User: The target is bacterial 3-dehydroquinate dehydratase: MKKVLMMHGPSHNMFGHRDKNLYGTVTYEEINRKMEETAKELGLELEIFQSNHEGDFIDKVQEAFFQKVDAVIANPGGWTNSSIAVKDALDILTCPRVEVHMSNVFKKHNGTAQAETAKTATGVIIGFGAEAYCLALQAVAAILKD

The starting antibody Fv is: VH: QVQLQQPGTDLVKPGASVKLSCKASGYDFTKGAIHWVKQRPGQGLEWIGNIFPNSGKTNQNEKFKNKATLTVDKSSSTAYMHLSSLTSEDSAVYYCAIDLQPDDYWGQGTTLTVSS VL: DIVMTQSQKFMSTSVGDRVSVTCKASQNIGSFLAWYQQKPGQSPKALIYSASNRYSGVPDRFTGSGSGTDFTLTISDVQSEDLTEYFCEQYFRLPLTFGGGTKLEIK

Co-folded model of the target and the binder:
């Protein structure tokens, strides 16, 4: 069975939806539950990781590399622009890597925003809120099928 | 296409040192790690260690820590293994290898002969 | 170090047969096991990783199974090009270690 690692960045364990009056709130736990259901439907073995600490995140990427995980889905949060160390760790990976962000980061900076970790990812899914995570599992399943 | 190119043979005298090369092409050399593996005739494979080209970080089998030194030259996309104080037990084929999912790539091996 | 044991050094088989090569780890390694094929005068070629996942281009007749300490590479419908040597490798913990090999020969 193909192994997929989902990596959540700093403070992602505190996820809520900003437009809750229109759409309600999607929690970190609800995101992960939907990912587990979707992974099972796709025949993927999913592991979910979250840390607020760069060192833990880096160590987990290295572990995934040595364990030959088949794909990584990462939302590095603010580390995408603030951590050369996280970027360098993710760059070691030789499997497909899909980067996700809930918001469209390019809208926030007049289309000039940076997502440094995304520049070396296999693909990027941004601007779909909580749905981005399950969309990333679909993308990973498609890449691994070929 | 991904290739790891190694010289086919090398002949050296006991007590000398040798530097074996592994030239990589066809992929981003900063990805993954390059492994070195020893195989003596009629014997299995022994992992010597690996090196991450982007940082130069190594992991080494303790059995080889005083025998082998691993380095890279990013500008030439080449990994090197320096073997010191050669004895007849060092006569073997030495492979470099990398896992670049969904496939695995090995050099053709360098046959090192240590002879008096 | 984790010792990988392939108890049979040689196995006789025929084209068209089903054959199973076994590998035993000295401790639980989960599914962190790979299988390699090596033809005379050639470098190893990876067949299986994570105990059961085929690398790209590896024929369906090669199947890996097992977890923990006991692992099997099964070749269904053996072809003449399959009559060569097979090694297991654990990658659960450094140093990486290989089994001693099993050579398949024509009966």
């Amino acid at each position: 069975m193909k192994k997929v690692l989902m990596m959540h960045g700093p403070s992602h364990n505190m996820f809520g939806h900003r437009d809750k009056n229109l759409y309600g709130t999607v929690t970190y736990e609800e995101i992960n539950r939907k990912m587990e259901e979707t992974a099972k439907e796709l025949g993927l073995e999913l592991e979910i990781f979250q840390s607020n600490h760069e060192g833990d995140f880096i160590d987990k990427v290295q572990e995934a590399f040595f364990q030959k995980v088949d794909a990584v889905i990462a939302n590095p949060g603010g580390w995408t622009n603030s951590s050369i160390a996280v970027k360098d760790a993710l760059d070691i990976l030789t499997c497909p890597r899909v980067e996700v962000h809930m918001s469209n980061v390019f809208k926030k900076h007049n289309g000039t925003a940076q997502a440094e970790t995304a520049k070396t990812a296999t693909g990027v899914i941004i601007g779909f809120g909580a749905e981005a995570y399950c969309l990333a599992l679909q993308a990973v399943a498609a890449i691994l099928k070929d | 296409q991904v290739q790891l190119q190694q010289p086919g043979t090398d002949l050296v005298k006991p007590g000398a040192s040798v530097k074996l090369s592994c030239k990589a092409s066809g992929y981003d050399f900063t990805k993954g790690a390059i492994h070195w593996v020893k195989q003596r005739p009629g014997q299995g494979l022994e992992w010597i260690g690996n090196i991450f080209p982007n940082s130069g970080k190594t992991n080494q089998n303790e059995k080889f820590k005083n025998k082998a030194t691993l380095t890279v030259d990013k500008s030439s996309s080449t990994a090197y293994m320096h073997l010191s104080s050669l004895t007849s037990e060092d006569s073997a084929v030495y492979y470099c290898a990398i896992d670049l999912q969904p496939d695995d790539y090995w050099g053709q091996g360098t046959t090192l002969t240590v002879s008096s | 170090d984790i010792v990988m044991t392939q108890s049979q050094k040689f196995m006789s088989t025929s084209v068209g047969d089903r054959v199973s090569v076994t590998c035993k780890a000295s401790q639980n390694i989960g599914s962190f096991l790979a299988w390699y094929q090596q033809k005379p005068g050639q470098s190893p070629k990876a067949l299986i990783y994570s105990a059961s996942n085929r690398y790209s281009g590896v024929p369906d007749r090669f199947t890996g199974s097992g977890s923990g300490t006991d692992f099997t590479l099964t070749i269904s419908d053996v072809q003449s090009e399959d009559l060569t040597e097979y090694f297991c490798e654990q990658y659960f913990r450094l140093p990486l270690t290989f089994g001693g090999g099993t050579k398949l020969e024509i009966k």

Where do they meet?

Reply: All structures and outcomes here are computed, not measured. Antibody residues carry HC (heavy chain) or LC (light chain), unmarked residues are the target's, and numbering is sequential along each chain.

The site centres on a helical, hydrophobic patch of Phe65, Phe66 and Ile92, covered by HC Phe52. Beside it, HC Asp99 forms a salt bridge with Lys68, and the following CDR-H3 residues reach Thr94 and Cys95. The LC lies over Gln67, Lys68, Asp70 and the target's N-terminus. Each variant is compared with the template, the best design so far.

User: What do HC K57W, LC F32Y and LC Y91H do together?

Reply: The modelled interaction gets stronger, and this variant becomes the template. In CDR-H2, HC Lys57 has no stable contact, whereas the broad tryptophan ring rests on Ile58, Gln62, Asp88 and Ala89. LC Tyr32 in CDR-L1 keeps Gln67 and adds Lys3. LC His91 in CDR-L3 stays against Lys68 and trades packing on Gln67 for a hydrogen bond to its backbone. Nearby, LC Phe92 gains a hydrogen bond to Gln67 and LC Leu94 meets Phe66. No single replacement can take the credit.

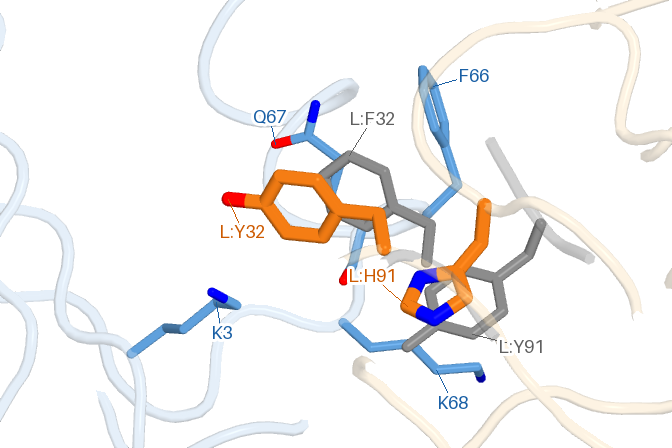
LC Y91H and LC F32Y near Lys3, Phe66, Gln67 and Lys68, with old side chains gray, new ones orange and target residues blue. Only one of the repeated predictions is pictured each time, with dashes for its possible hydrogen bonds; the text goes by what most predictions agree on, which may be fewer bonds.

User: What about HC D99N in CDR-H3?

Reply: The modelled interaction is about the same, so the template stays. Neutral asparagine gives up the Lys68 salt bridge and the Phe65 contact, but lies against Lys68 and makes a backbone hydrogen bond to Thr94. New hydrogen bonds elsewhere, including LC Tyr36 to Lys68, may offset the lost charge.

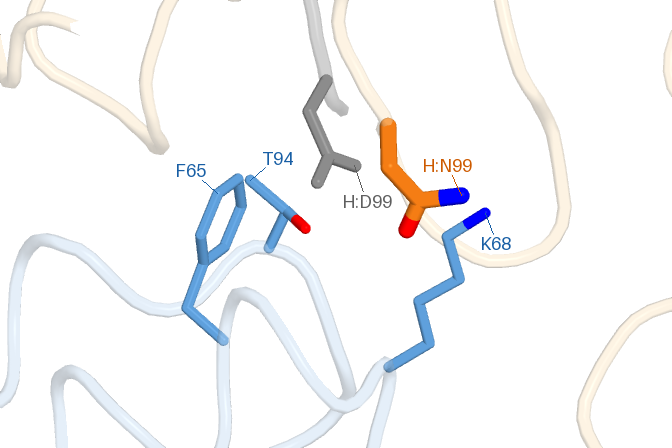
HC D99N with Phe65, Lys68 and Thr94.

User: And LC R93L in CDR-L3?

Reply: It makes the modelled interaction much weaker. The arginine only grazes Phe66, and leucine finds no lasting partner. These contacts do not explain so large a loss.

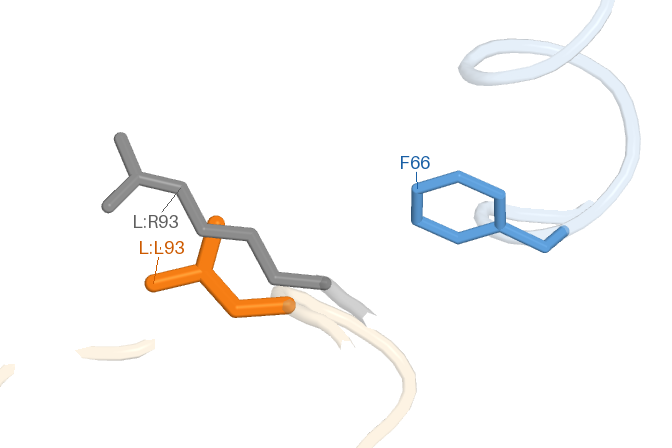
LC R93L beside Phe66.

User: How does HC G32T in CDR-H1 fare?

Reply: The modelled interaction weakens sharply. Glycine brushes Phe65, Ile92 and Thr94, while threonine brushes only Phe65 and Thr94, and contacts gained elsewhere do not compensate. The loop may need glycine's small size or backbone freedom.

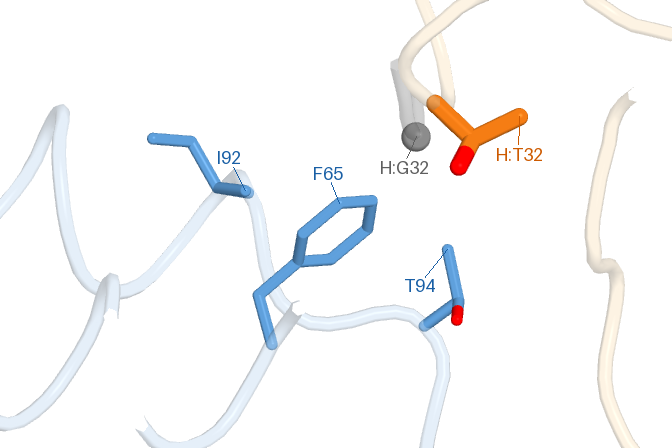
HC G32T with Phe65, Ile92 and Thr94.

User: What happens next door with HC A33S?

Reply: This gives a stronger modelled interaction and is carried forward. Serine sits against Phe65 just as alanine does, adding a hydroxyl with little bulk. No new hydrogen bond appears, and HC Trp57 loses Ile58, so the contacts leave the gain unexplained.

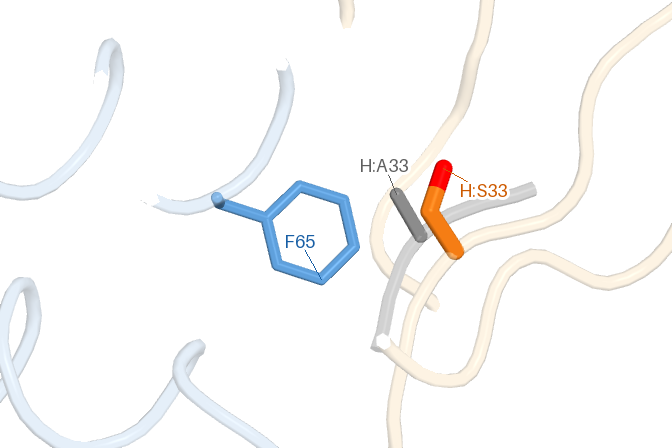
HC A33S beside Phe65.

User: What comes of combining HC F52D, LC S31L and LC F92W?

Reply: The modelled interaction becomes far weaker, with no reliable placement of the antibody. In the template, HC Phe52 in CDR-H2 covers the hydrophobic patch, LC Ser31 hydrogen-bonds to Lys3, and LC Phe92 has a backbone hydrogen bond to Gln67. Putting a charge on that patch and removing the serine hydroxyl could both be costly, but their effects cannot be separated.

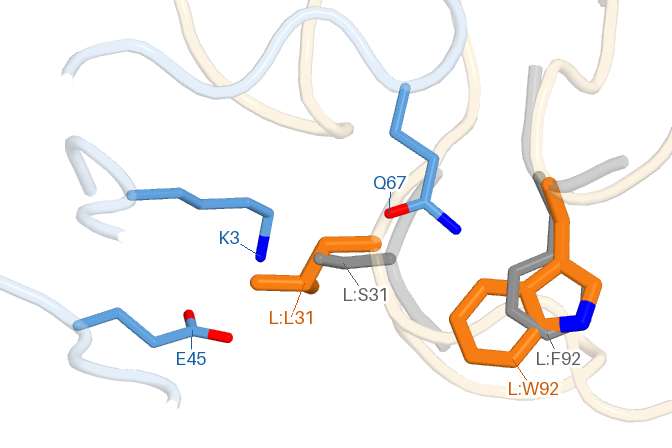
LC F92W and LC S31L laid onto the template's pose, near Lys3, Glu45 and Gln67.

User: And HC F52L alone?

Reply: The result is a much weaker modelled interaction. Leucine keeps Ile92 but loses Phe65 and Phe66. HC His35 also comes off Phe66, and HC Asp99 off Phe65. Hydrophobicity alone seems insufficient: the target's phenylalanines probably need the reach and flat face of a ring.

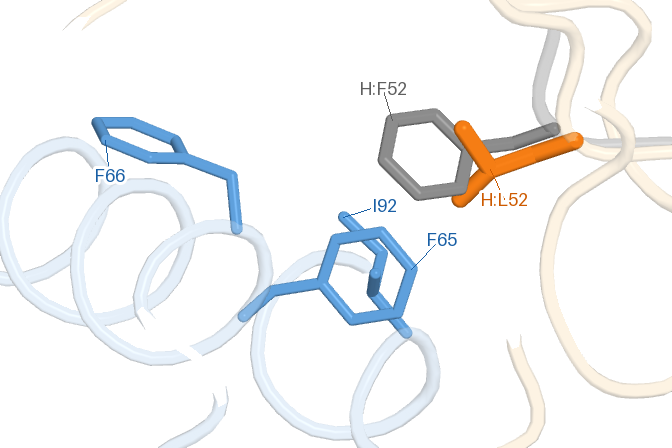
HC F52L with Phe65, Phe66 and Ile92.

User: What does HC P102K do in CDR-H3?

Reply: The modelled interaction strengthens, making this the new template. Proline offers a backbone hydrogen bond to Lys68, whereas lysine forms a salt bridge with Asp70. LC Tyr49 lets go of Asp70 and Lys2, while HC Gly32 gains a backbone hydrogen bond with Ile92, HC Asn54 bonds to the Asp88 backbone, and HC Phe52 reaches Gln62. The charge pair plausibly drives the gain, helped by these adjustments.

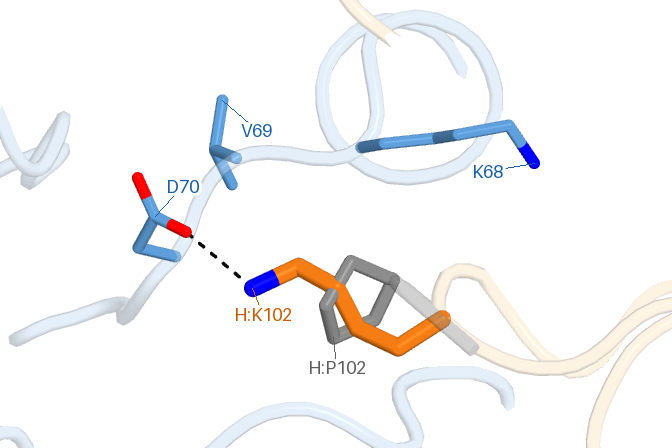
HC P102K with Lys68, Val69 and Asp70.

User: How about HC L100A with LC Y32F and LC H91Y?

Reply: Together they weaken the modelled interaction. In CDR-H3, alanine keeps leucine's backbone hydrogen bond to Thr94 but loses the packing there. The LC replacements restore the starting residues, giving up the Lys3 contact and a hydrogen bond that LC His91 now makes to the Phe66 backbone. Any of these losses could contribute.

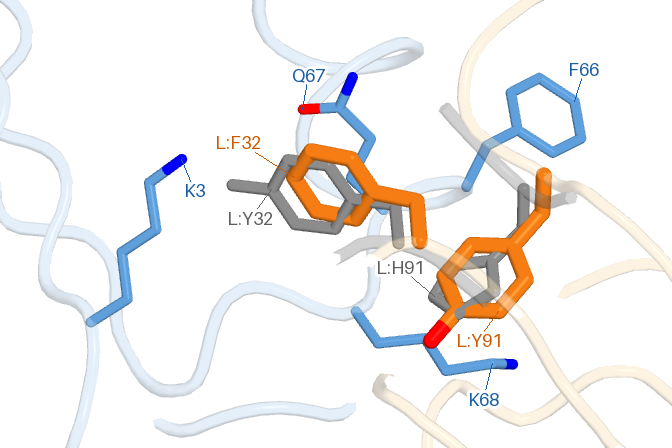
LC H91Y and LC Y32F with Lys3, Phe66, Gln67 and Lys68.

User: What about HC F52L, HC L100I and LC Y32V?

Reply: The modelled interaction is far weaker, and the pose too uncertain to assign contacts. The variant removes the rings facing the hydrophobic patch and the Lys3 and Gln67 pair, and reshapes the side chain on Thr94. HC F52L is damaging alone and may be enough to account for this.

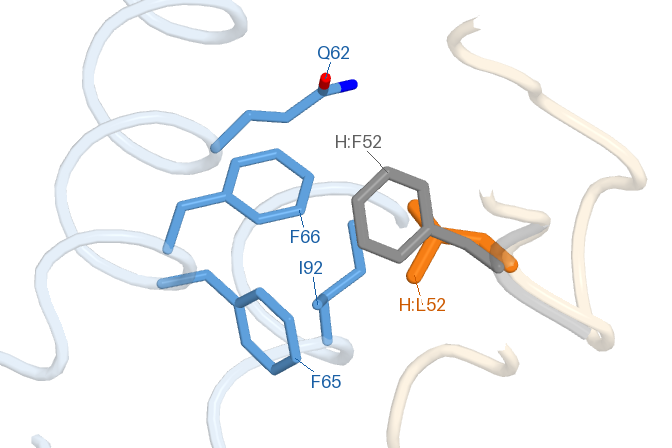
HC F52L laid onto the template's pose, with Gln62, Phe65, Phe66 and Ile92.

User: And HC G32A, HC S55D and LC L94T?

Reply: This variant's modelled interaction is much weaker, and its pose shifts. HC Ala32 loses glycine's backbone bond with Ile92. HC Asp55 in CDR-H2 loses serine's contact with Asp88, possibly through charge repulsion. LC Thr94 still touches Phe66, but HC His35 and HC Phe52 no longer do. The result fits a preference for HC Gly32 without isolating it.

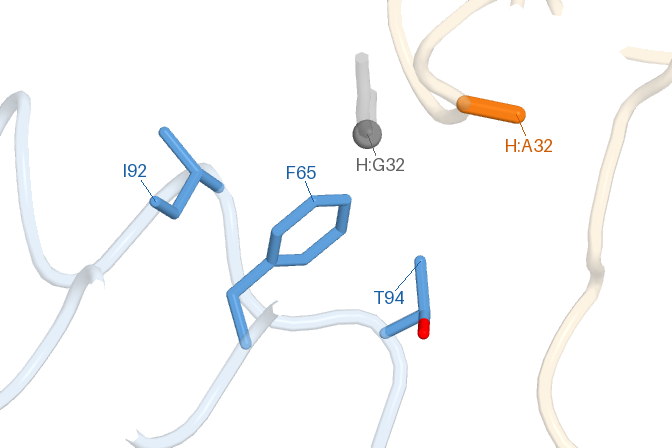
HC G32A with Phe65, Ile92 and Thr94.

User: What does LC L94M do in CDR-L3?

Reply: It greatly weakens the modelled interaction. Leucine rests against Phe66, but methionine holds no steady contact, and LC Tyr32 loses Lys3. A branched side chain may fit this spot better than a long, flexible one.

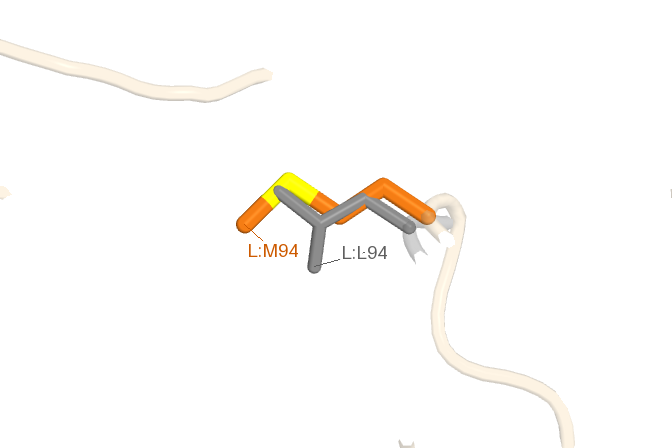
LC L94M, with the template laid onto the variant's pose.

User: How does HC T30S in CDR-H1 compare?

Reply: The modelled interaction hardly changes, and the template keeps threonine. Either residue only skims Asp91, so the extra methyl group appears to matter little.

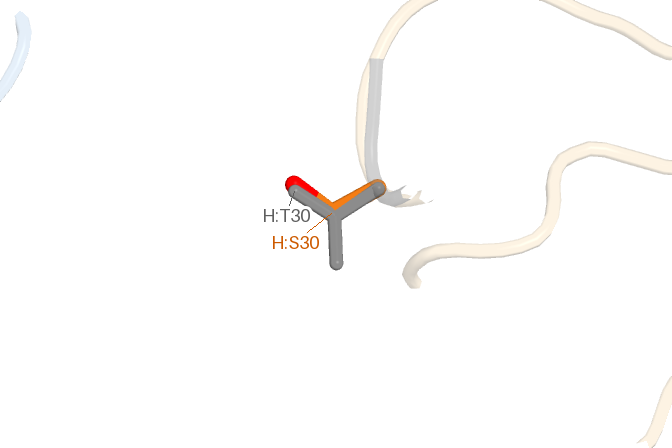
Close-up of HC T30S.

User: What happens with HC S33L?

Reply: The modelled interaction gets much weaker. Leucine keeps serine's Phe65 contact and adds Phe66, but HC Phe52 loses both rings and HC His35 loses Phe66. Since alanine and serine are both accommodated, the larger residue probably crowds its neighbours off the patch.

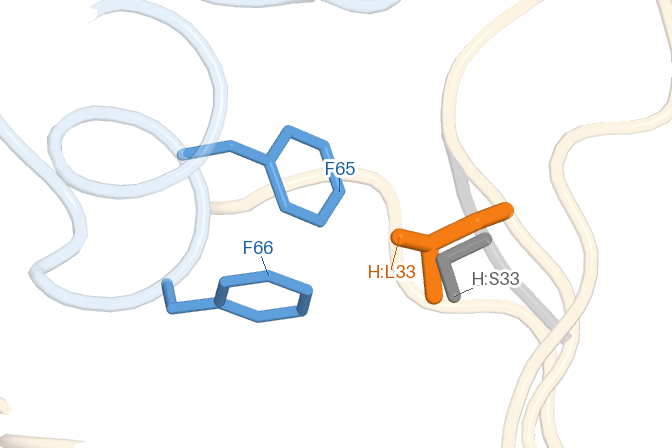
HC S33L with Phe65 and Phe66.

User: And HC W57L?

Reply: There is little change in the modelled interaction, so tryptophan stays. It spans Ile58, Ala85, Asp88 and Ala89 in the template, while leucine merely grazes Gln62. That broad contact apparently adds little over leucine, a caution against crediting it for the first variant's gain.

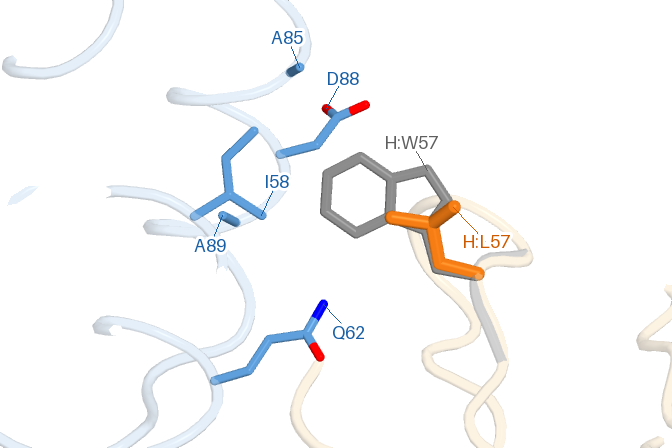
HC W57L with Ile58, Gln62, Ala85, Asp88 and Ala89.

User: What about HC S55T?

Reply: The modelled interaction holds about level, and serine is retained. Both small hydroxyl side chains lie against Asp88, suggesting room for the added methyl group. HC Trp57 exchanges Ala85 for Ile92.

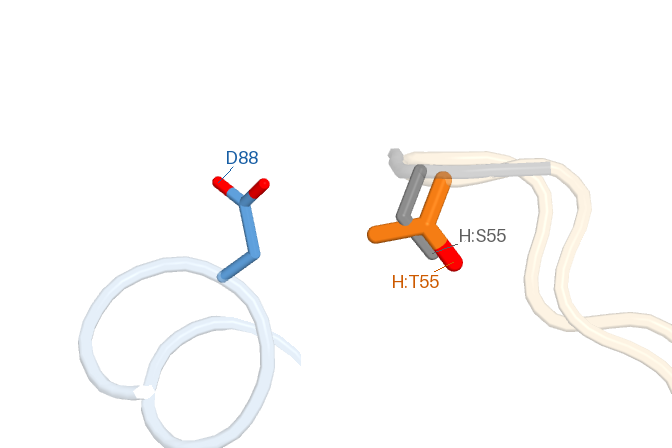
HC S55T beside Asp88.

User: What do HC L100T, HC Q101Y and LC Y32D do?

Reply: They leave the modelled interaction far weaker, with no dependable pose. In the template, HC Leu100 lies on Thr94, HC Gln101 touches Phe65 and hydrogen-bonds with Lys68, Thr94 and Cys95, and LC Tyr32 meets Lys3 and Gln67. A bulky tyrosine may be unable to reproduce glutamine's bonds, and the other replacements shrink the packing surface, but the individual costs are unknown.

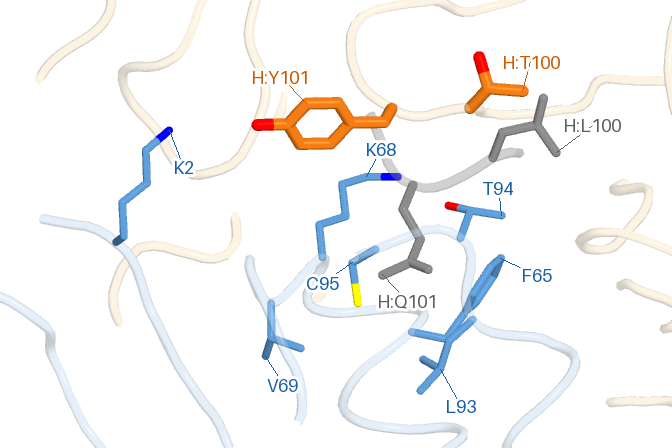
HC Q101Y and HC L100T laid onto the template's pose, near Phe65, Lys68, Val69, Thr94 and Cys95.

User: Which design is best overall?

Reply: The best carries HC A33S, HC K57W, HC P102K, LC F32Y and LC Y91H. Its modelled interaction is much stronger than the starting design's, and its interface is predicted with confidence. Its sequence is: VH: QVQLQQPGTDLVKPGASVKLSCKASGYDFTKGSIHWVKQRPGQGLEWIGNIFPNSGWTNQNEKFKNKATLTVDKSSSTAYMHLSSLTSEDSAVYYCAIDLQKDDYWGQGTTLTVSS VL: DIVMTQSQKFMSTSVGDRVSVTCKASQNIGSYLAWYQQKPGQSPKALIYSASNRYSGVPDRFTGSGSGTDFTLTISDVQSEDLTEYFCEQHFRLPLTFGGGTKLEIK

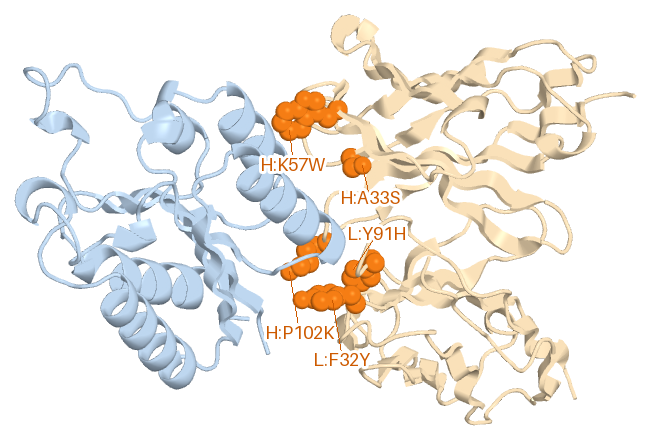
The final complex, with the target pale blue, the antibody pale orange and side chains that differ from the start as orange spheres.

User: What does this target want from a binder?

Reply: The predictions favor a close fit around Phe65, Phe66 and Ile92: aromatic HC Phe52, glycine at HC 32, a small residue at HC 33, preferably serine, and LC Leu94 against Phe66.

Along the neighbouring loops, they favor HC Lys102 opposite Asp70. HC Leu100 and the amide of HC Gln101 at Thr94 and Cys95, and LC Tyr32 and LC His91 around Gln67, also appear useful, though that evidence comes from combined replacements. LC Arg93 is preferred to leucine for reasons the contacts do not show. There is some freedom at HC 30, 55, 57 and 99, which accept serine, threonine, leucine and asparagine respectively.

The predictions argue against removing the HC Phe52 ring, adding bulk at HC 32 or a large side chain at HC 33, putting methionine at LC 94 and, more tentatively, placing a negative charge beside Asp88.